Student: The target is a DUF2442 domain-containing protein from Phaeodactylibacter sp.

Target sequence: MGIPLFLKIASIESIEGYTVRLKFNNGEVRAVDFQQFFSRERKYERTLLEDFEKFSQMEVVNGTLTWLCLGITIKDDQGREGFYAFNIDPRKLYDFGAPGEEVG

Starting minibinder: QSFEEEIKNEVKLLYKNAFILKNGFPELALENQSDERTKIILEAAKYEKKYSEEDVKEMIREILKKQ

Here is the predicted structure of the unmutated complex.
């Protein structure tokens, strides 16, 4: 039953090495093997594959899987600075992931 | 949360990603976005065209019809 308009991550259920079980706001759990999901040709993904401590610091922010330890600062036309963290669209994680067990 | 509120929140996120892309950080703006979101972000930024909020809302509504 797809109640929400946009698929979002509700919680991180487990982190076991580079395999993470994620619960989505549709009630489903998906297991994602980030060694297969990430590409070493992509800067941020390579960084996370090479540094498990940083990888393990993932959080759910605004329904996305986010790494607050990775990102960039951009100054706008008025001199205001903002920090922009690396995050992953939950739809991409859901579509890639394998069906997992619900949290009991 | 209402349908309209969810769309507004998504528009804000897409504008943020388009801003990041226009500032020269495609790895942060695009790498891990779904194909549907990537299309909107690219349209918003690739041609240096400023889309109205109404334009982006319509793009999001098209994405929702496919879900």
């Amino acid at each position: 039953m797809g109640i929400p308009l946009f698929l979002k991550i509700a919680s991180i259920e487990s982190i076991e090495g580079y395999t993470v079980r994620l619960k989505f706001n549709n009630g489903e759990v998906r297991a994602v093997d980030f060694q297969q999901f990430f590409s070493r040709e992509r800067k941020y993904e390579r960084t996370l594959l090479e540094d498990f401590e940083k990888f393990s610091q993932m959080e759910v922010v605004n329904g996305t899987l986010t790494w607050l330890c990775l990102g960039i600062t951009i100054k706008d036309d008025q001199g205001r600075e903002g920090f922009y963290a690396f995050n992953i669209d939950p739809r991409k994680l859901y579509d890639f992931g394998a069906p997992g067990e619900e949290v009991g | 949360q209402s349908f309209e509120e969810e769309i507004k929140n998504e528009v804000k996120l897409l504008y943020k990603n388009a801003f990041i892309l226009k500032n020269g950080f495609p790895e942060l703006a695009l790498e891990n976005q779904s194909d549907e979101r990537t299309k909107i972000i690219l349209e918003a930024a690739k041609y240096e065209k400023k889309y109205s909020e109404e334009d982006v809302k319509e793009m999001i509504r098209e994405i929702l019809k496919k879900q």

Tutor: Every structure and binding outcome here is computed, not measured.

Student: What does p.Phe25Tyr+p.Gln33His do to the binder?

Tutor: Predicted affinity is much lower. The binder's Phe25, in a loop, rests against target Ile72 and Ile74, while Gln33 only grazes target Asn87, Asp89 and Lys92. A hydroxyl may sit poorly among those isoleucines, but the mutant has no reliable pose, and either mutation could be responsible.

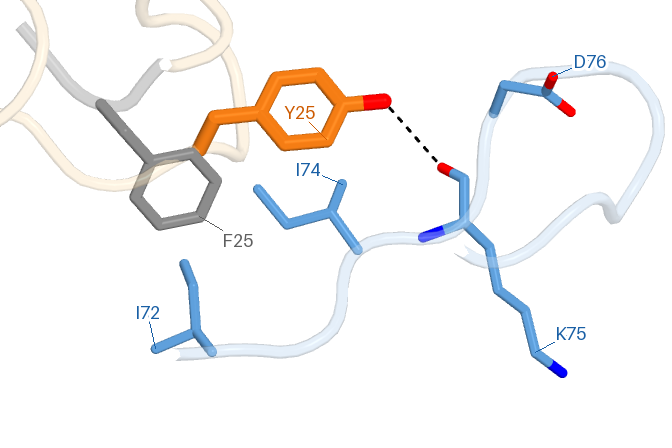
p.Phe25Tyr near Ile72 and Ile74, with the old side chain gray, the new one orange and target residues blue. Dashes in these pictures mark polar contacts in a single prediction; the discussion ignores those that don't recur across predictions.

Student: And p.Phe3Leu+p.Glu27Lys?

Tutor: Computed binding goes down. Phe3 in the binder's first helix touches target Leu5, and Glu27 in its second touches target Tyr44. One side chain shrinks and the other reverses charge, but the new contacts are too uncertain to read.

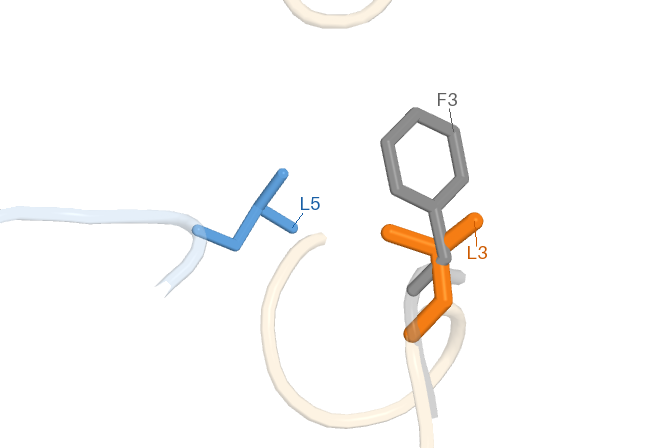
p.Phe3Leu beside target Leu5.

Student: What about p.Gln33Tyr+p.Arg37His?

Tutor: That is expected to be a weaker binder. Arg37, in the binder's third helix, forms a salt bridge with target Asp89. Histidine is shorter and mostly neutral, so it probably cannot replace that bridge, though the mutant's placement is uncertain and Tyr33 may contribute.

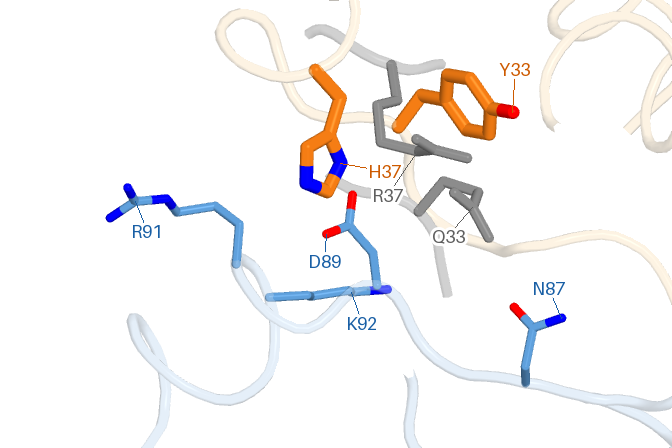
p.Gln33Tyr+p.Arg37His overlaid on the earlier pose, near target Asn87, Asp89 and Lys92.

Student: How does p.Ile20Arg+p.Glu27Gly fare?

Tutor: Predicted affinity is far lower. The binder's Ile20 lies against target Ile74 and Tyr84, a greasy patch likely to disfavor a charge. Glycine at 27 removes the side chain that meets target Tyr44 and may loosen the second helix. Without a dependable pose, both explanations are inferences.

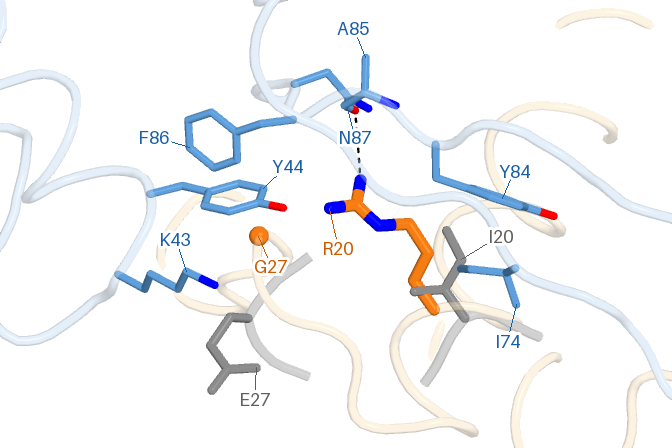
p.Ile20Arg+p.Glu27Gly with target Tyr44, Ile74 and Tyr84.

Student: And p.Ile60Val+p.Gln67Tyr?

Tutor: Computed binding goes down sharply. Ile60, in the binder's fourth helix, touches target Phe6, and the terminal Gln67 just brushes target Leu5 and Arg91. No trustworthy pose emerges, and these modest contacts hardly explain so large a loss.

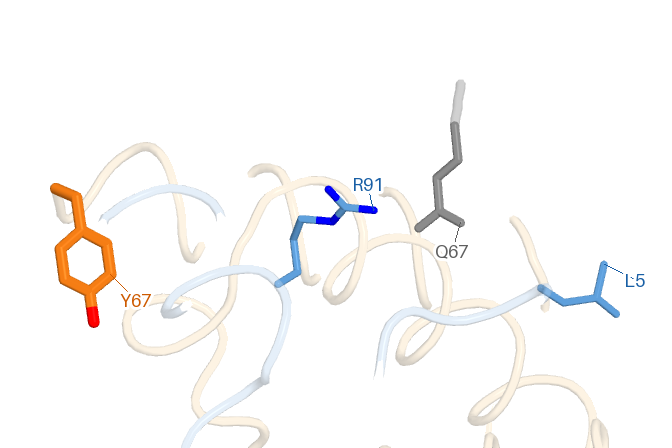
p.Gln67Tyr overlaid on the earlier pose, near target Leu5 and Arg91.

Student: What happens with p.Phe25Asn+p.Leu28Val?

Tutor: It is expected to be a much weaker binder. Leu28, in the binder's second helix, nestles among target Tyr44, Ile72, Tyr84 and Phe86, with Phe25 alongside. Shrinking both and making one polar plausibly leaves this hydrophobic surface poorly covered, although the mutant cannot be placed reliably.

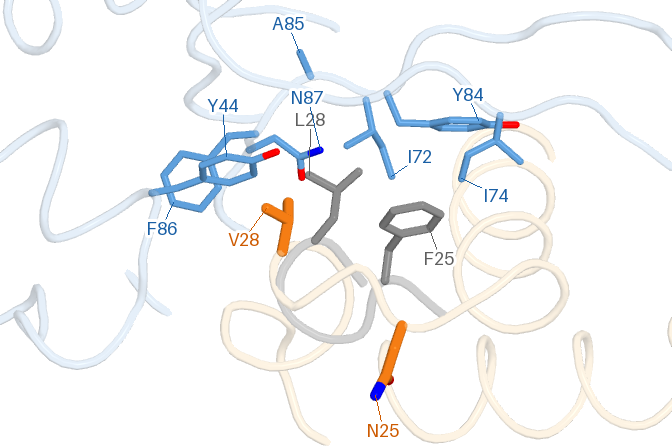
p.Phe25Asn+p.Leu28Val with target Tyr44, Ile72, Ile74, Tyr84 and Phe86.

Student: What about p.Asn9Gln+p.Lys12Glu?

Tutor: Predicted affinity is much higher, and this mutant replaces the start as the running best. Neither original residue, both in the binder's first helix, holds a steady target contact. Gln9 now hydrogen-bonds to target Lys8, perhaps thanks to its extra length. Glu12 makes no lasting contact but could help through charge, so the credit stays shared. Elsewhere, binder Ile7 gains contact with target Leu5, while Ile60 loses target Phe6.

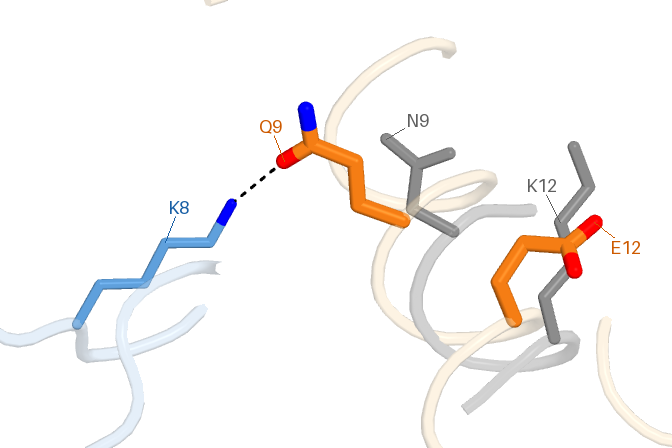
p.Asn9Gln+p.Lys12Glu with target Lys8.

Student: Building on that, what does p.Asn32Lys+p.Glu43Asn do?

Tutor: Computed binding goes down a long way. The binder's loop residue Asn32 touches target Phe37 and Ile88, hydrogen-bonds to Glu45, and pairs backbone to backbone with Asp89. Binder Glu43 has no steady target contact. That makes the long, charged Lys32 the likelier suspect, but the mutant's pose is unresolved.

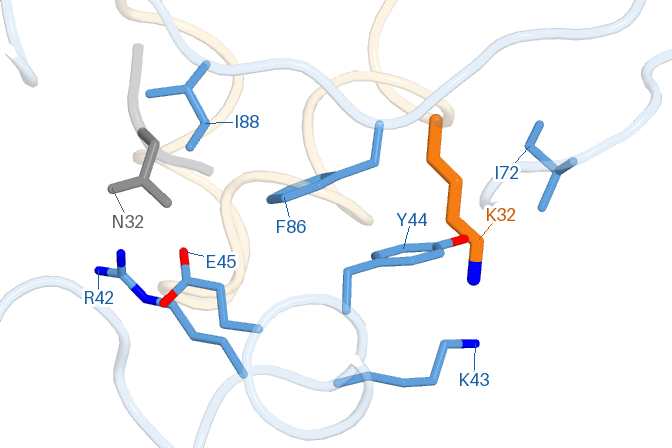
p.Asn32Lys overlaid on the earlier pose, near target Arg42, Glu45 and Ile88.

Student: And p.Leu13Arg+p.Phe25Glu?

Tutor: This is expected to be a far weaker binder. The binder's Leu13 only skims target Asn62, whereas Glu25 would bring a charge to target Ile72 and Ile74. That mismatch is a reasonable guess at the cause, with no credible pose to check it against.

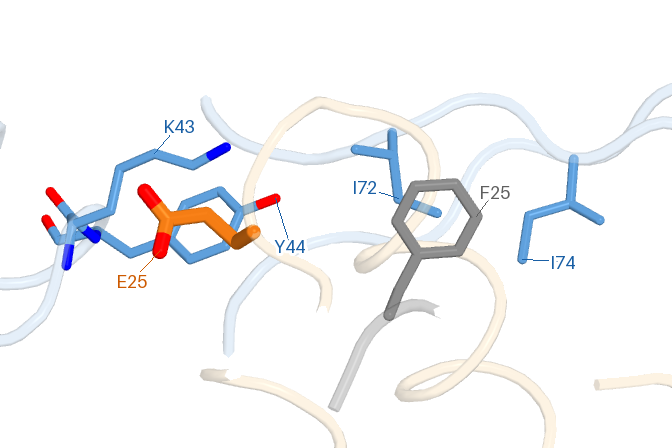
p.Phe25Glu overlaid on the earlier pose, near target Ile72 and Ile74.

Student: What if the pair is p.Leu13Arg+p.Asn32Lys?

Tutor: Predicted affinity is again much lower. Binder Arg13 makes only glancing contact with target Thr64, Asn87 and Asp89. Lys32 keeps the backbone bond, forms a salt bridge with target Glu45 and hydrogen-bonds to the Phe37 backbone, but sits near the positive Arg42. Repulsion may outweigh the new bonds, though neither mutation appears alone.

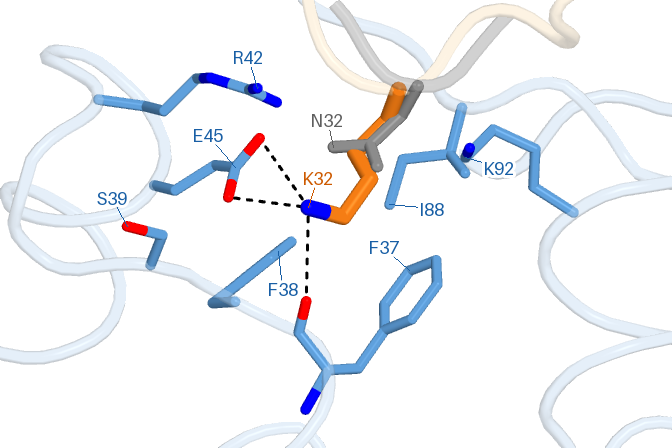
p.Asn32Lys among target Phe37, Arg42, Glu45 and Ile88.

Student: How about p.Phe19Leu+p.Asn32Glu?

Tutor: Computed binding goes down. Phe19, in the binder's first helix, covers target Ile74 and Tyr84, while leucine scarcely reaches Tyr84. Glu32 gains salt bridges with target Arg42 and Lys92 but lies close to the negative Glu45. Either charge at 32 thus meets a like charge, although the lost aromatic contact could also explain this result.

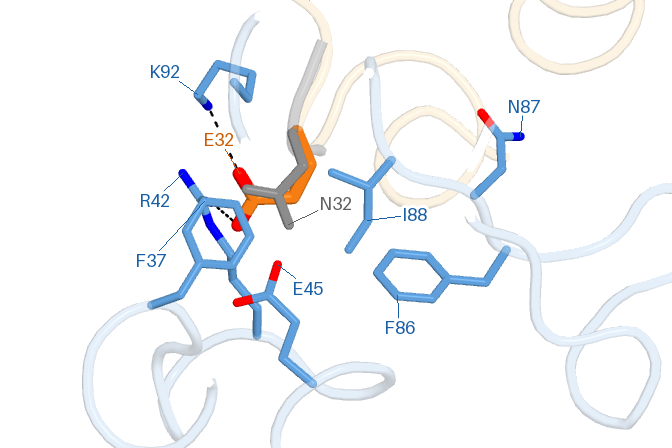
p.Asn32Glu among target Arg42, Glu45 and Lys92.

Student: And p.Phe25His+p.Glu31Ala?

Tutor: Predicted affinity is about the same, so the running best stays. Binder His25 keeps the contacts with target Ile72 and Ile74, suggesting that a compact flat ring can serve there. Ala31, in a binder loop, gives up glutamate's contact with target Arg42 but also escapes its closeness to Glu45. These effects may cancel.

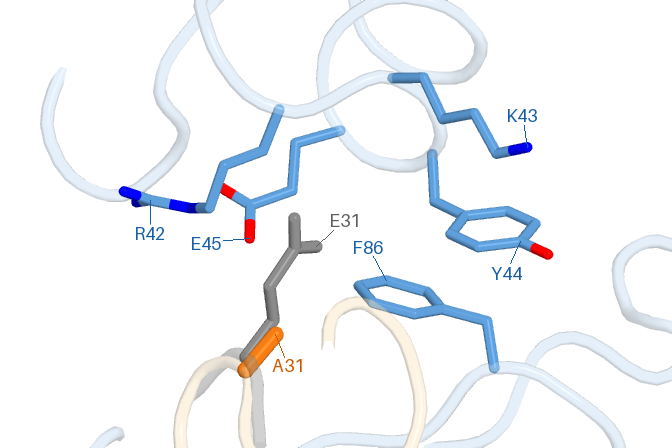
p.Glu31Ala near target Arg42 and Glu45.

Student: What does p.Phe3Trp+p.Asn32Gly give?

Tutor: It is expected to be a stronger binder, and becomes the running best. Binder Trp3 keeps the contact with target Leu5 using a larger ring. Gly32 sheds asparagine's side-chain contacts but retains the backbone bond to target Asp89. Binder Glu27 and Glu31 now reach target Lys43, with Glu31 hydrogen-bonding to its backbone, while Ser34 loses target Arg91. Glycine may let the loop settle differently, but Trp3 could equally supply the gain.

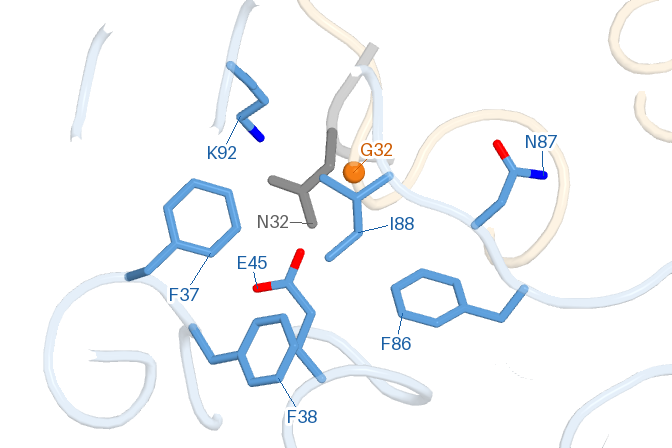
p.Asn32Gly near target Phe37, Glu45 and Ile88.

Student: From there, what about p.Leu28Trp+p.Gly32Asn?

Tutor: Predicted affinity is far lower. Binder Trp28 still meets target Tyr44, Ile72 and Phe86, but trades Tyr84 for Gly71 and Ala85. Asn32 recovers its old contacts, while Glu27 loses target Lys43 and Tyr44, and Glu31 loses its bond to the Lys43 backbone. The bulky ring may displace the second helix, and undoing the glycine may add to the cost.

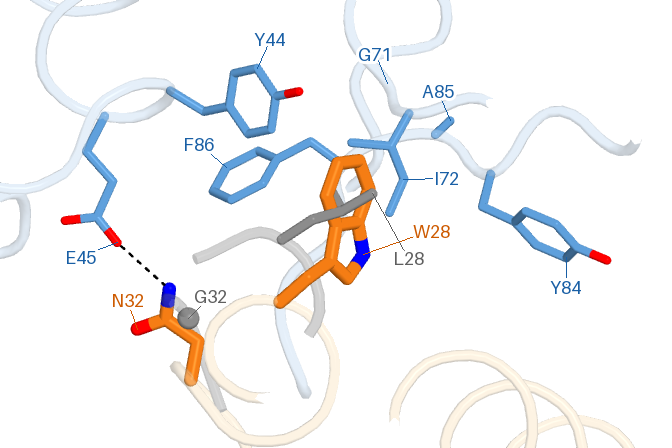
p.Leu28Trp+p.Gly32Asn with target Tyr44, Glu45, Ile72, Tyr84 and Phe86.

Student: And p.Leu28Gln+p.Glu31Gly?

Tutor: Computed binding goes down steeply. Binder Gln28 hydrogen-bonds to target Tyr44 and still touches Ile72, but loses Tyr84 and Phe86. Gly31 forfeits glutamate's contacts with target Arg42, Lys43 and Tyr44, including the bonds to their stretch of backbone. The new hydrogen bond seems poor compensation for these losses.

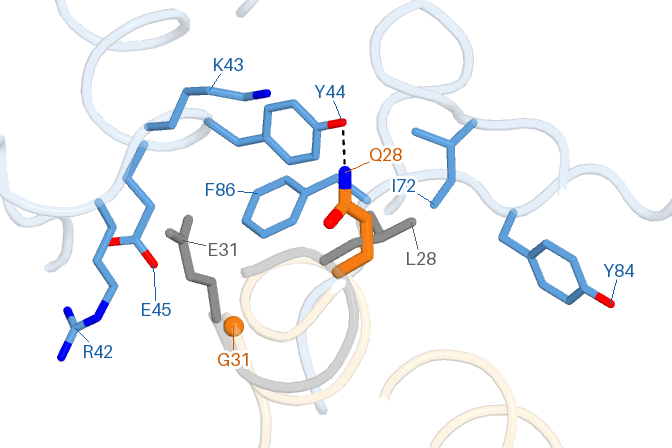
p.Leu28Gln+p.Glu31Gly with target Arg42, Lys43, Tyr44, Tyr84 and Phe86.

Student: What about p.Ile20Phe+p.Asn23Leu?

Tutor: That mutant is expected to be a much weaker binder. Both positions, in the binder's first helix, contact target Ile74, and Ile20 also meets Tyr84. The replacements are hydrophobic, so shape or crowding may be the trouble, but the pose is too uncertain to tell.

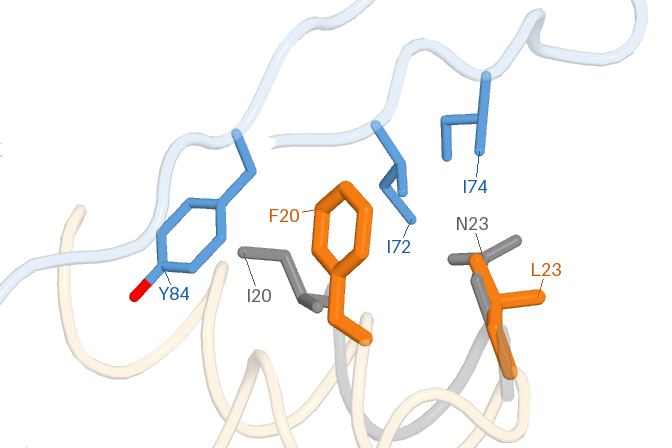
p.Ile20Phe+p.Asn23Leu with target Ile72, Ile74 and Tyr84.

Student: Which design is best overall?

Tutor: The one carrying p.Phe3Trp+p.Asn9Gln+p.Lys12Glu+p.Asn32Gly. Its predicted affinity is much higher than the start's, and its interface is confidently modelled.

Final sequence: QSWEEEIKQEVELLYKNAFILKNGFPELALEGQSDERTKIILEAAKYEKKYSEEDVKEMIREILKKQ

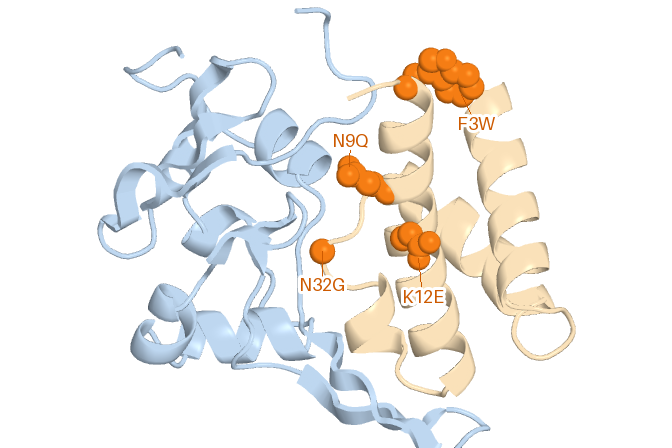
The final complex, with the target pale blue, the binder pale orange and the side chains that differ from the start as orange spheres.

Student: So what does this target want from a binder?

Tutor: The predictions favor well-fitted hydrophobic cover over target Tyr44, Ile72, Ile74, Tyr84 and Phe86. The binder supplies it with Phe19, Ile20, Leu28 and a compact ring at 25, phenylalanine or possibly histidine. A second patch, target Leu5 and Phe6, suits an aromatic at binder position 3, supported by Ile7 and Leu64.

Around these patches, the favored polar contacts are binder Gln9 with target Lys8, in company with Glu12, and binder Glu31 with the backbone of target Lys43 and Tyr44. Target Asp89 engages the binder's Gly32 backbone, Ser34 and the positive Arg37.

Since every mutant pairs mutations, the warnings for single positions are inferences. The predictions argue against charge at binder positions 20, 25 and 32, extra bulk at 20, and smaller, larger or polar substitutes for Leu28.